The starting design was an antibody Fv set against a largely helical face of a bAvd-like domain-containing protein from the Parcubacteria group. All structures were generated by a model, and the effects on binding were predicted from those interfaces rather than measured. Residues are numbered sequentially along each chain.

Target: MKEEKKEAPIYLKFYLLIKELDKMVENFPKHQKYTLGNQTLEMAWDCIDLVIEANNASFYQKKHKISELSDCFDKLKIRLRMSQELGLISTGQFAHIQSEYMSEIGEMIGGWWKWSLDPKNNKKIISYEYI

Starting design: VH: QVQLVQSGAEVKKPGASVKVSCKASGYSSINLRIHWVRQAPGQGLEWIGYISLGSGKTYYNQKFKNRVTMTRDTSTSTAYMELSRLRSEDTAVYYCARFPFLFLGDDSNRAIWGQGTTLTVSS VL: DIQMTQSPSSLSASVGDRVTITCKASQSLGLFGGNALNWYQQKPGKAPKLLIYAASKLESGVPSRFSGSGSGTDFTLTISPVQAEDFATYYCQQSLAKPYTFGAGTKLELK

The predicted pose of the binder on its target:
């Protein structure tokens, strides 16, 4: 109860990630900026949409929506890896993004999916606390 | 700093199409989605959909199914909204806008509206 | 679709009055411990202007005489004290679920 104000919900983690990525993408060469760069940013926005949709979904659809979020997140991970492999973001920048955002977001999605599989959570009107 | 500037007023006959432009000037923010909203005379606001200037992805309000097409030109940071098979009921002011993200109202995610484009559909 | 019901449709007030506009959603707008509800002001011939986001947060540059409150399905915009420049139409808008929807508007007329 008293600690909820210090928790960063998953949508805020994605939003802060987007702010950091925007700074990095601004420095991409023009042709990668308007392709891989902007596509990566929009993929992260799509993830936020799926967080909202999964939160609002009925019990019967919630697991499906969380799976869609996981797929979108995997696509984001691939684009970030490609950006690092192409030298568009440094190995240090990639490590920072991974440790500060991607690892924690991945754990949150996994925990949410596991929560959604438990039938007793269907019978209780209880939100996943990190959403 | 960031502004949305729309194309000028249009007068069309029923059955025609209209294409309205919305140019984002200034530095692009992290929210690349351009929303379209219309307002008929004396009426409220109605959300049409959005297009991402980044990916070109669109989402349309089901109400405008098969009559609306949104496109963009990344080189000019311009979004377009085309409405086909016009009816007199499509007479409205059409706005493009960037919406605030949920609970975050910082400078990089401000609500910004274009000046509006008046469409008149009359026989 | 989430229906947004605004009341009253119009009201008259004098400079210095306290006015209250209500907005009801057909389902809860609760999200992540906040509410996905915005308030806009629109003057004739102009684009809408954001006043309040997240039900109660004041947009930068908006005077503190504007305030928003409420949660779940019931929301209120309060203007106190009303100024001459506040003559306008006010709209609530939900940003929880697509399609995003607006209330029908409340026209504030100065006596």
């Amino acid at each position: 109860m008293k600690e909820e104000k210090k928790e960063a919900p998953i949508y805020l983690k994605f939003y802060l990630l987007i702010k950091e990525l925007d700074k990095m993408v601004e420095n991409f060469p023009k042709h990668q900026k308007y392709t891989l760069g902007n596509q990566t940013l929009e993929m992260a926005w799509d993830c936020i949409d799926l967080v909202i949709e999964a939160n609002n979904a009925s019990f019967y659809q919630k697991k499906h929506k969380i799976s869609e979020l996981s797929d979108c997140f995997d696509k984001l991970k691939i684009r970030l890896r490609m950006s690092q492999e192409l030298g568009l973001i440094s190995t240090g920048q990639f490590a920072h993004i991974q440790s500060e955002y991607m690892s924690e977001i991945g754990e949150m999605i996994g925990g949410w999916w596991k929560w959604s599989l438990d039938p007793k959570n269907n019978k209780k009107i209880i939100s996943y606390e990190y959403i | 700093q960031v502004q949305l500037v729309q194309s000028g007023a249009e007068v069309k006959k029923p059955g025609a199409s209209v294409k309205v432009s919305c140019k984002a000037s200034g530095y692009s923010s992290i929210n690349l989605r351009i929303h379209w909203v219309r307002q008929a005379p004396g009426q409220g606001l109605e959300w049409i959909g959005y297009i991402s200037l980044g990916s070109g992805k669109t989402y349309y309000n089901q109400k405008f199914k098969n009559r609306v097409t949104m496109t963009r030109d990344t080189s000019t940071s311009t979004a377009y909204m085309e409405l086909s098979r016009l009816r007199s009921e499509d007479t409205a002011v059409y706005y493009c806008a960037r919406f605030p993200f949920l609970f975050l109202g910082d400078d990089s995610n401000r609500a910004i509206w274009g000046q509006g484009t008046t469409l008149t559909v009359s026989s | 679709d989430i229906q947004m019901t605004q009341s009253p449709s119009s009201l008259s007030a004098s400079v210095g009055d306290r006015v209250t506009i209500t907005c009801k959603a057909s389902q809860s707008l609760g999200l992540f411990g906040g509410n996905a509800l915005n308030w806009y002001q629109q003057k004739p011939g102009k684009a809408p202007k954001l006043l309040i986001y997240a039900a109660s947060k004041l947009e930068s540059g908006v005077p503190s005489r504007f305030s928003g409150s409420g949660s779940g399905t019931d929301f209120t915009l309060t203007i106190s004290p009303v100024q001459a420049e506040d003559f306008a139409t006010y709209y609530c808008q939900q940003s929880l679920a697509k399609p995003y929807t607006f209330g029908a508007g409340t026209k504030l007329e100065l006596k």

In CDR-H3, heavy F101, L102, F103 and L104 covered a hydrophobic patch formed by target Y11, Y15, W45, I48 and I52, with light L31 and F32 alongside. Heavy R33, heavy K57 and light K98 formed salt bridges along an acidic stripe of target E42, D46 and D49, while heavy D106 paired with target K19. Each trial was compared with the baseline, the best design up to that point.

Trial 1 made the change heavy I30->V in CDR-H1, where isoleucine lay against target I18 and D22 and made a backbone hydrogen bond to W45. The modelled interface was about as good as before, and isoleucine stayed. Valine lost the I18 contact but kept the others and added a backbone hydrogen bond to D22, which may have offset the loss.

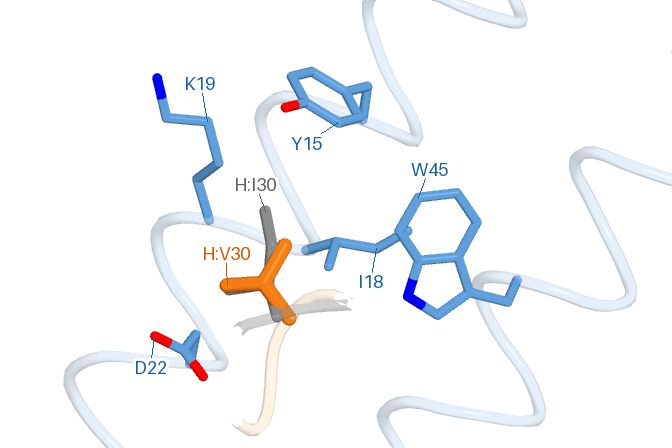
Heavy I30->V, with the old side chain in gray, the new one in orange, and target Y15, I18, K19, D22 and W45 in blue. The close-ups each come from a single predicted structure, whose polar contacts are dashed; the discussion ignores those that don't recur across predictions.

In trial 2, heavy N109->R replaced a CDR-H3 asparagine that only grazed target Y15. The change was predicted to destabilize the complex and was dropped. The variant could not be placed reliably, so no contacts were available to explain the result.

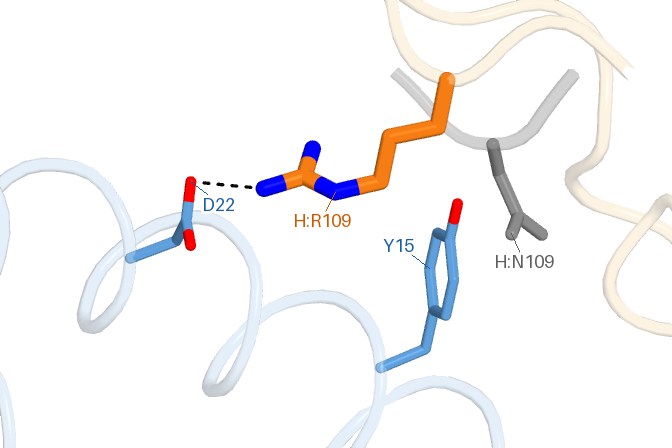
Heavy N109->R beside target Y15 and D22.

Trial 3 tested heavy L104->I, at a CDR-H3 leucine that rested on target Y15. The modelled interface improved, and this variant became the baseline. Isoleucine reached target Y11 and L12 as well as Y15, suggesting that its branching fitted this helical surface better. Elsewhere, heavy G54 gained a backbone hydrogen bond to target N38, and heavy I30 lost its bond to target W45.

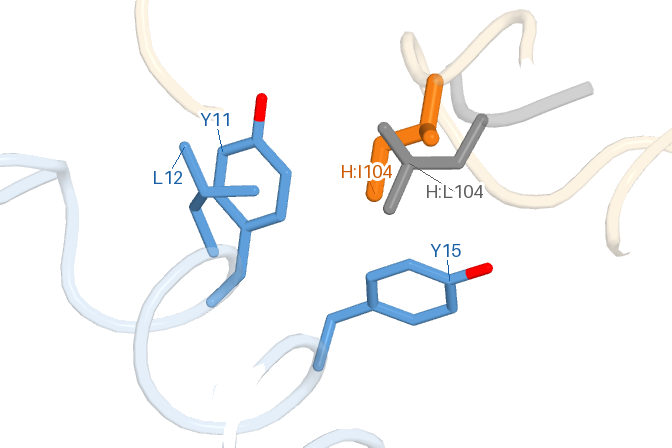
Heavy L104->I with target Y11, L12 and Y15.

Trial 4 introduced heavy I30->Y. In the current baseline, this isoleucine only skimmed target D22, V25, N38 and L41. Predicted stability was essentially unchanged, and the change was not kept. Tyrosine lay against target K19 and D22, and heavy S29 gained a hydrogen bond to target D22, so the site appeared to accommodate a ring without benefiting from it.

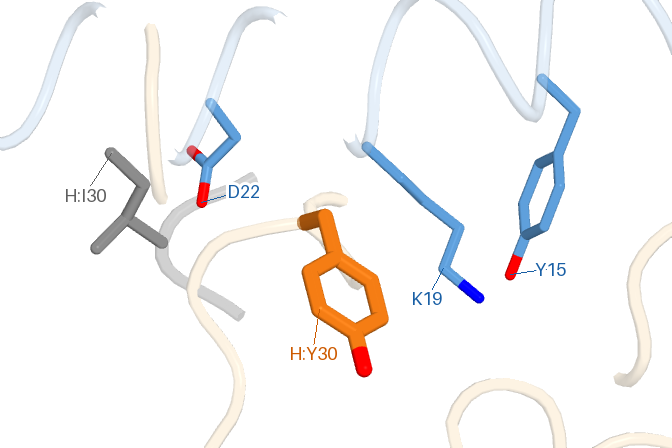
Heavy I30->Y near target Y15, K19 and D22, with the old binder superimposed on the new pose.

Trial 5 made the change heavy N109->L, at an asparagine that now sat against target Y15. The modelled interface neither improved nor deteriorated, leaving the baseline in place. Leucine kept the Y15 contact, and heavy S29 again bonded to target D22. A neutral residue of similar size seemed acceptable where the longer, charged arginine had fared poorly.

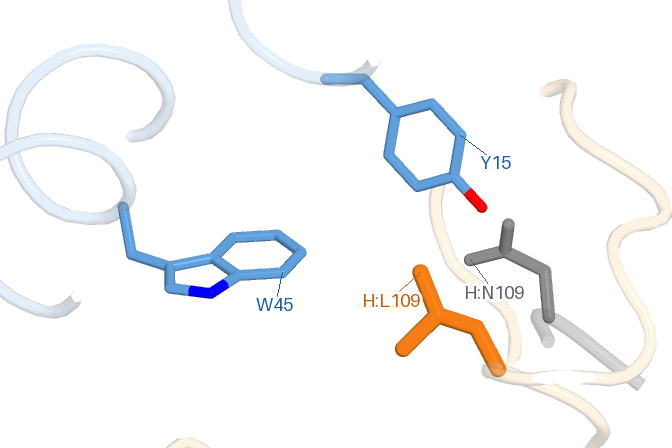
Heavy N109->L beside target Y15 and W45.

In trial 6, heavy S52->R replaced a CDR-H2 serine that had no consistent contact with the target in the baseline. The change was predicted to stabilize the complex and was carried forward. Arginine formed salt bridges with target E42, D46 and D49 and leaned on W45. Its length and positive charge probably let it engage an acidic stripe that serine could not span, outweighing the lost contact between light F32 and target I131.

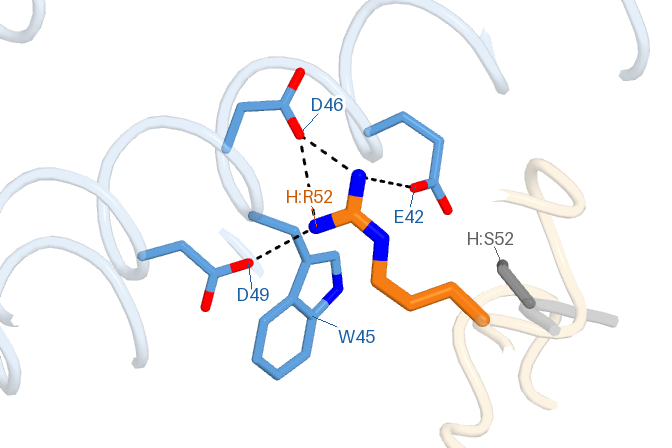
Heavy S52->R with target E42, W45, D46 and D49.

Trial 7 tested light L31->Y in CDR-L1, where leucine touched target N55. The modelled interface deteriorated sharply, and leucine was retained. Tyrosine contacted target Y11 and N55, while the neighbouring light F32 left target N55 and met P9, Y130 and I131. The larger ring may have pushed that neighbour out of a better position, despite the added contacts.

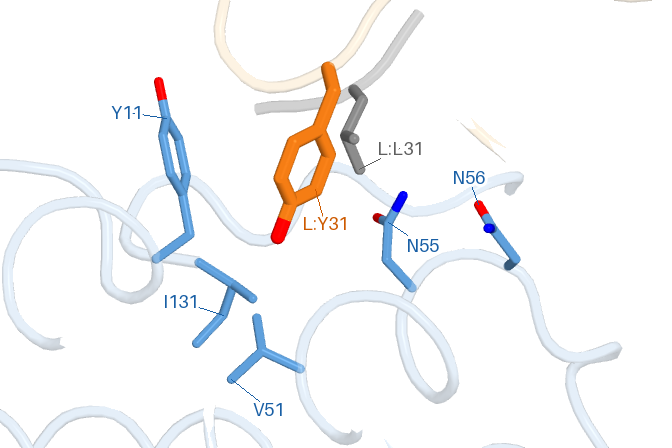
Light L31->Y among target Y11, V51, N55, N56 and I131.

Heavy S55->R, in trial 8, altered a CDR-H2 serine that lay against target E42 and hydrogen-bonded to it. This was predicted to destabilize the complex, so the baseline stood. Arginine still touched E42 but formed neither the hydrogen bond nor a salt bridge, although light F32 regained target I131. Placing a positive charge near the acidic stripe was apparently not enough without the geometry to pair it.

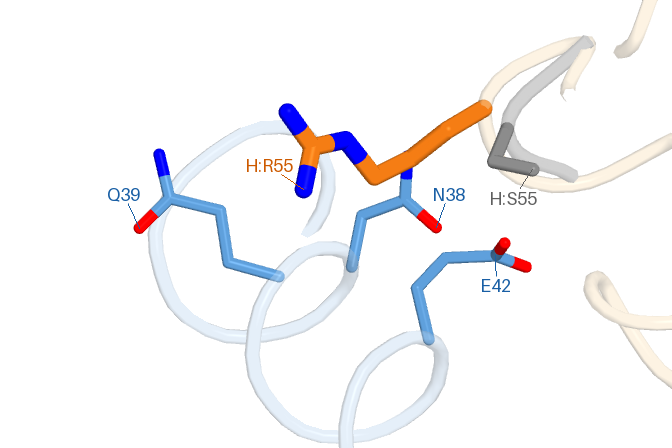
Heavy S55->R near target N38, Q39 and E42.

Trial 9 made the change heavy F101->L, at a CDR-H3 ring seated on target W45 and I48. A large destabilization was predicted, and phenylalanine stayed. The model gave no dependable placement for the variant. One plausible reading is that leucine could not replace the broad aromatic surface presented to the target tryptophan.

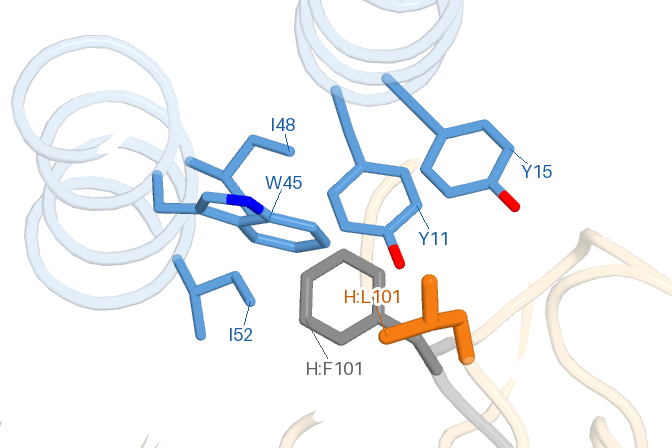
Heavy F101->L with target Y11, Y15, W45, I48 and I52.

In trial 10, heavy L102->I changed the adjacent leucine, which contacted target Y11 and I52. The modelled interface deteriorated markedly, and the change was discarded. The pose was too uncertain to show why. Because these side chains are equal in size, branching nearer the backbone may have disturbed the fit or the shape of the loop, even though the same exchange had helped at heavy position 104.

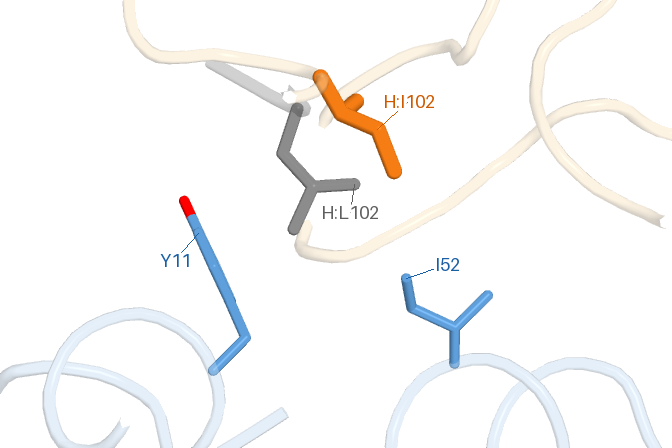
Heavy L102->I beside target Y11 and I52.

Trial 11 tested heavy R33->T in CDR-H1, where arginine formed a salt bridge with target D49. Predicted stability stayed about level, and the baseline kept arginine. Threonine made no lasting target contact, heavy R52 lost its bridge to target D46, and light F32 left target N55. However, light K98 gained a bridge to target D49, suggesting that nearby basic residues could stand in for one another.

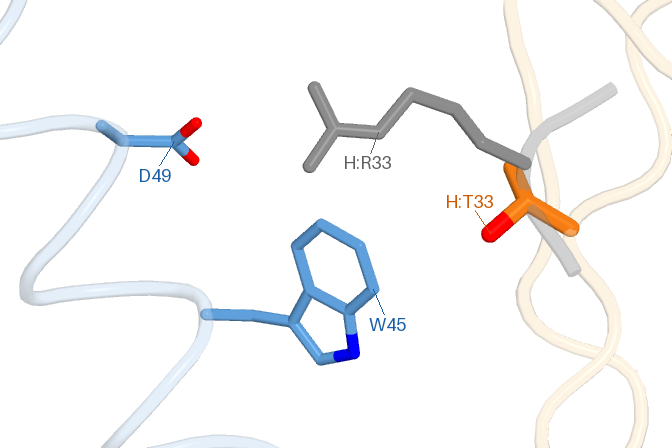
Heavy R33->T with target W45 and D49.

Trial 12 introduced light L96->K in CDR-L3, where leucine rested on target N56 and made a backbone hydrogen bond to it. The change was predicted to stabilize the complex substantially, and it joined heavy L104->I/S52->R in the baseline. Lysine kept only the backbone bond. Elsewhere, heavy I30 met target Y15, heavy R52 bonded to the backbone of target E42, and light F32 recovered target I131. Heavy S55 lost its hydrogen bond to target E42, and light L31 left target N55. The lysine's own contacts did not explain the gain, which may have reflected a resettling of the whole Fv.

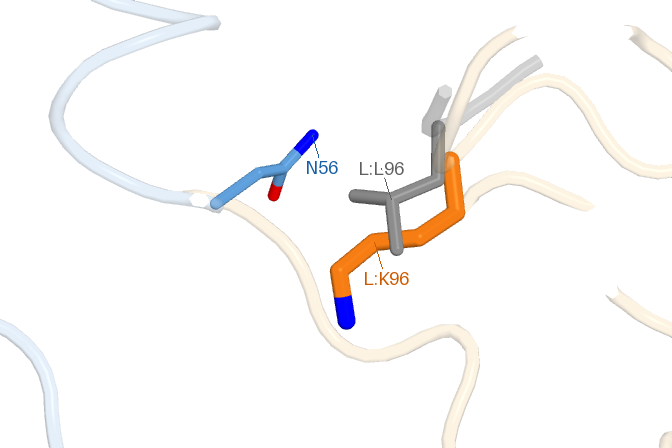
Light L96->K beside target N56.

In trial 13, heavy S55->N replaced a serine that now touched target E42 without bonding to it. The modelled interface held roughly steady, and the change was not adopted. Asparagine restored the hydrogen bond to E42, while heavy N109 lost one to target Y15. Together with the arginine result, this suggested a preference for compact polar residues here.

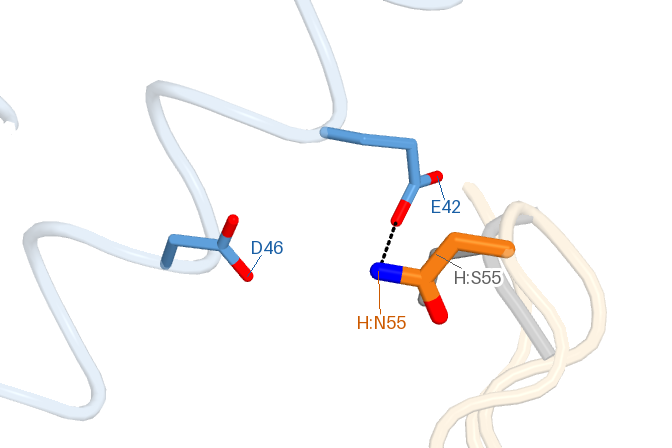
Heavy S55->N near target E42 and D46.

Trial 14 made the change heavy D106->I in CDR-H3. The aspartate lay against target Y15, hydrogen-bonded to it and formed a salt bridge with K19. The modelled interface deteriorated severely, so aspartate remained. Isoleucine merely brushed target K19. Heavy I30 also left target Y15, I18 and K19, and both it and heavy N31 met target L41. The likely cause was the loss of a carboxylate able to satisfy both a tyrosine hydroxyl and a lysine charge.

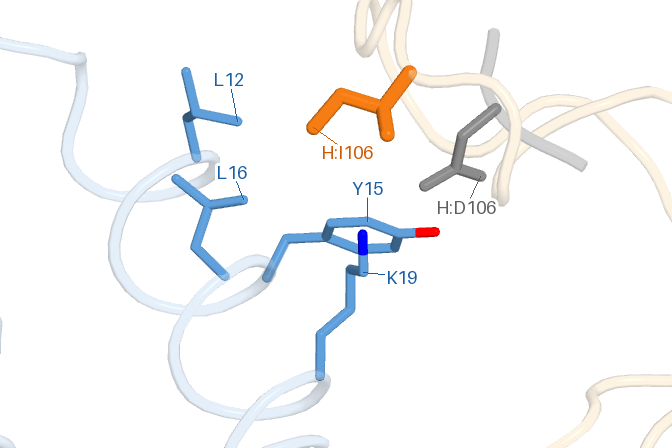
Heavy D106->I with target L12, Y15, L16 and K19.

Heavy I30->Q, in trial 15, replaced an isoleucine that by then nestled against target Y15, I18, K19 and D22. It was predicted to destabilize the complex and was set aside. Glutamine made only glancing contact with target D22, K33, Y34, N38 and E42, and new hydrogen bonds from heavy S55 and S108 did not compensate. Since valine and tyrosine had been tolerated, this position probably depended more on nonpolar surface than on exact size.

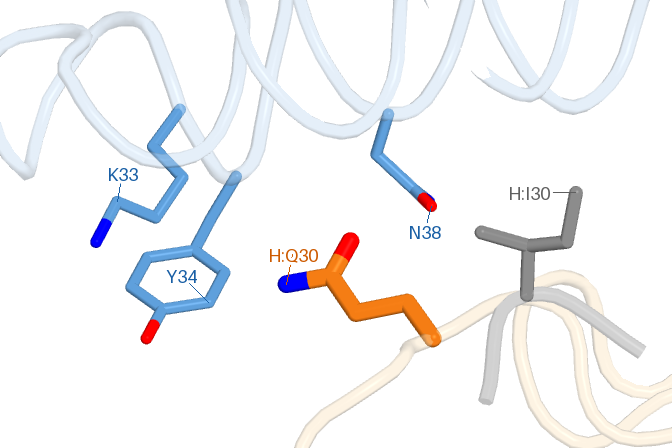
Heavy I30->Q near target K33, Y34 and N38, with the old binder superimposed on the new pose.

Trial 16 tested light A97->Y, at a CDR-L3 alanine that scarcely reached target N56. No appreciable effect on stability was predicted, and alanine was retained. Both the tyrosine and light K96 settled against target N56, and heavy I30 regained its backbone bond to target W45. Extra packing on a polar asparagine seemed to be worth little.

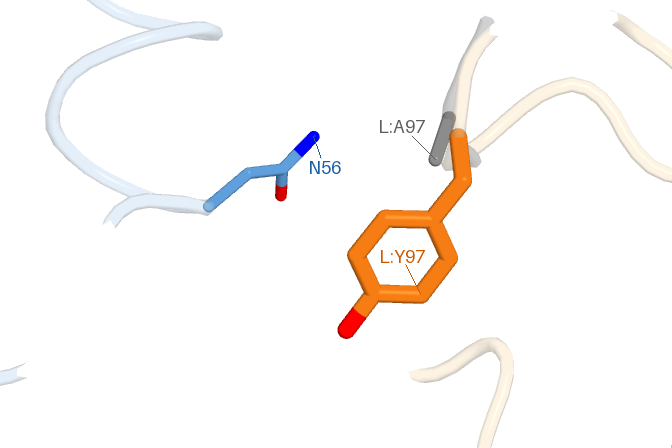
Light A97->Y beside target N56.

In trial 17, heavy N31->V replaced a CDR-H1 asparagine in marginal contact with target W45. The modelled interface deteriorated, and the baseline was kept. Valine sat more closely against W45, and heavy S55 and S108 gained hydrogen bonds. However, heavy I30 left target I18, and target Y15 lost its packing with heavy D106 and its hydrogen bond to heavy N109. The local gain may have come at the expense of the fit around Y15.

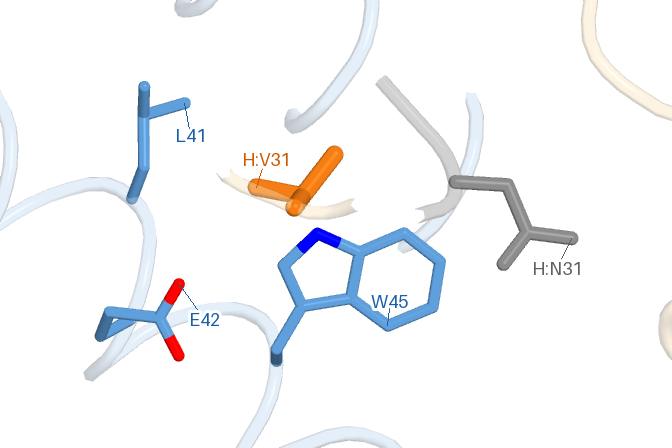
Heavy N31->V near target L41, E42 and W45, with the old binder superimposed on the new pose.

The best design overall combined heavy L104->I/S52->R with light L96->K. Its interface was modelled with confidence, and its complex was predicted to be far more stable than that of the starting design.

Final design: VH: QVQLVQSGAEVKKPGASVKVSCKASGYSSINLRIHWVRQAPGQGLEWIGYIRLGSGKTYYNQKFKNRVTMTRDTSTSTAYMELSRLRSEDTAVYYCARFPFLFIGDDSNRAIWGQGTTLTVSS VL: DIQMTQSPSSLSASVGDRVTITCKASQSLGLFGGNALNWYQQKPGKAPKLLIYAASKLESGVPSRFSGSGSGTDFTLTISPVQAEDFATYYCQQSKAKPYTFGAGTKLELK

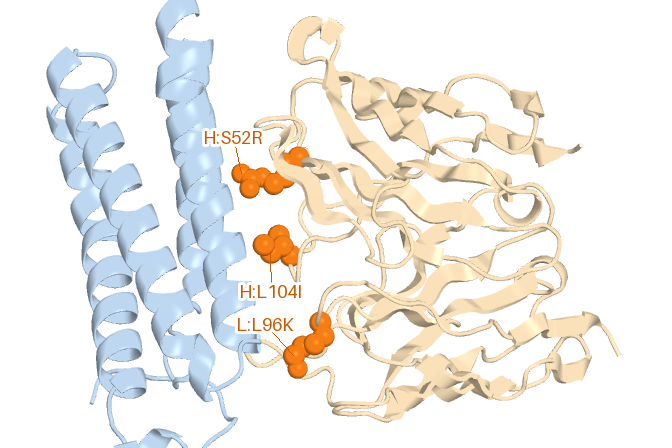
The whole final complex, with the target in pale blue, the binder in pale orange and the side chains that differ from the start as orange spheres.

Taken together, the predictions favored a binder that covered the target's hydrophobic patch with closely fitting side chains. These were an aromatic ring at heavy 101 against target W45, I48 and I52, leucine at heavy 102 against target Y11 and I52, and isoleucine at heavy 104 against target Y11, L12 and Y15. Light F32 extended this cover, though it was never varied, and heavy 30 accepted aliphatic or aromatic side chains. Charges were favored where they met partners directly, with arginine at heavy 52 across target E42, D46 and D49, and aspartate at heavy 106 against target Y15 and K19. The salt bridge from heavy R33 appeared dispensable once heavy R52 was present. A small polar residue suited heavy 55, and lysine was strongly preferred to leucine at light 96, for reasons the contacts left unclear.

The predictions weighed most heavily against shrinking heavy F101 to leucine, shifting the branch of heavy L102, replacing heavy D106 with a nonpolar residue and enlarging light L31 to tyrosine. They also disfavored arginine at heavy 55 or 109, glutamine at heavy 30 and valine at heavy 31.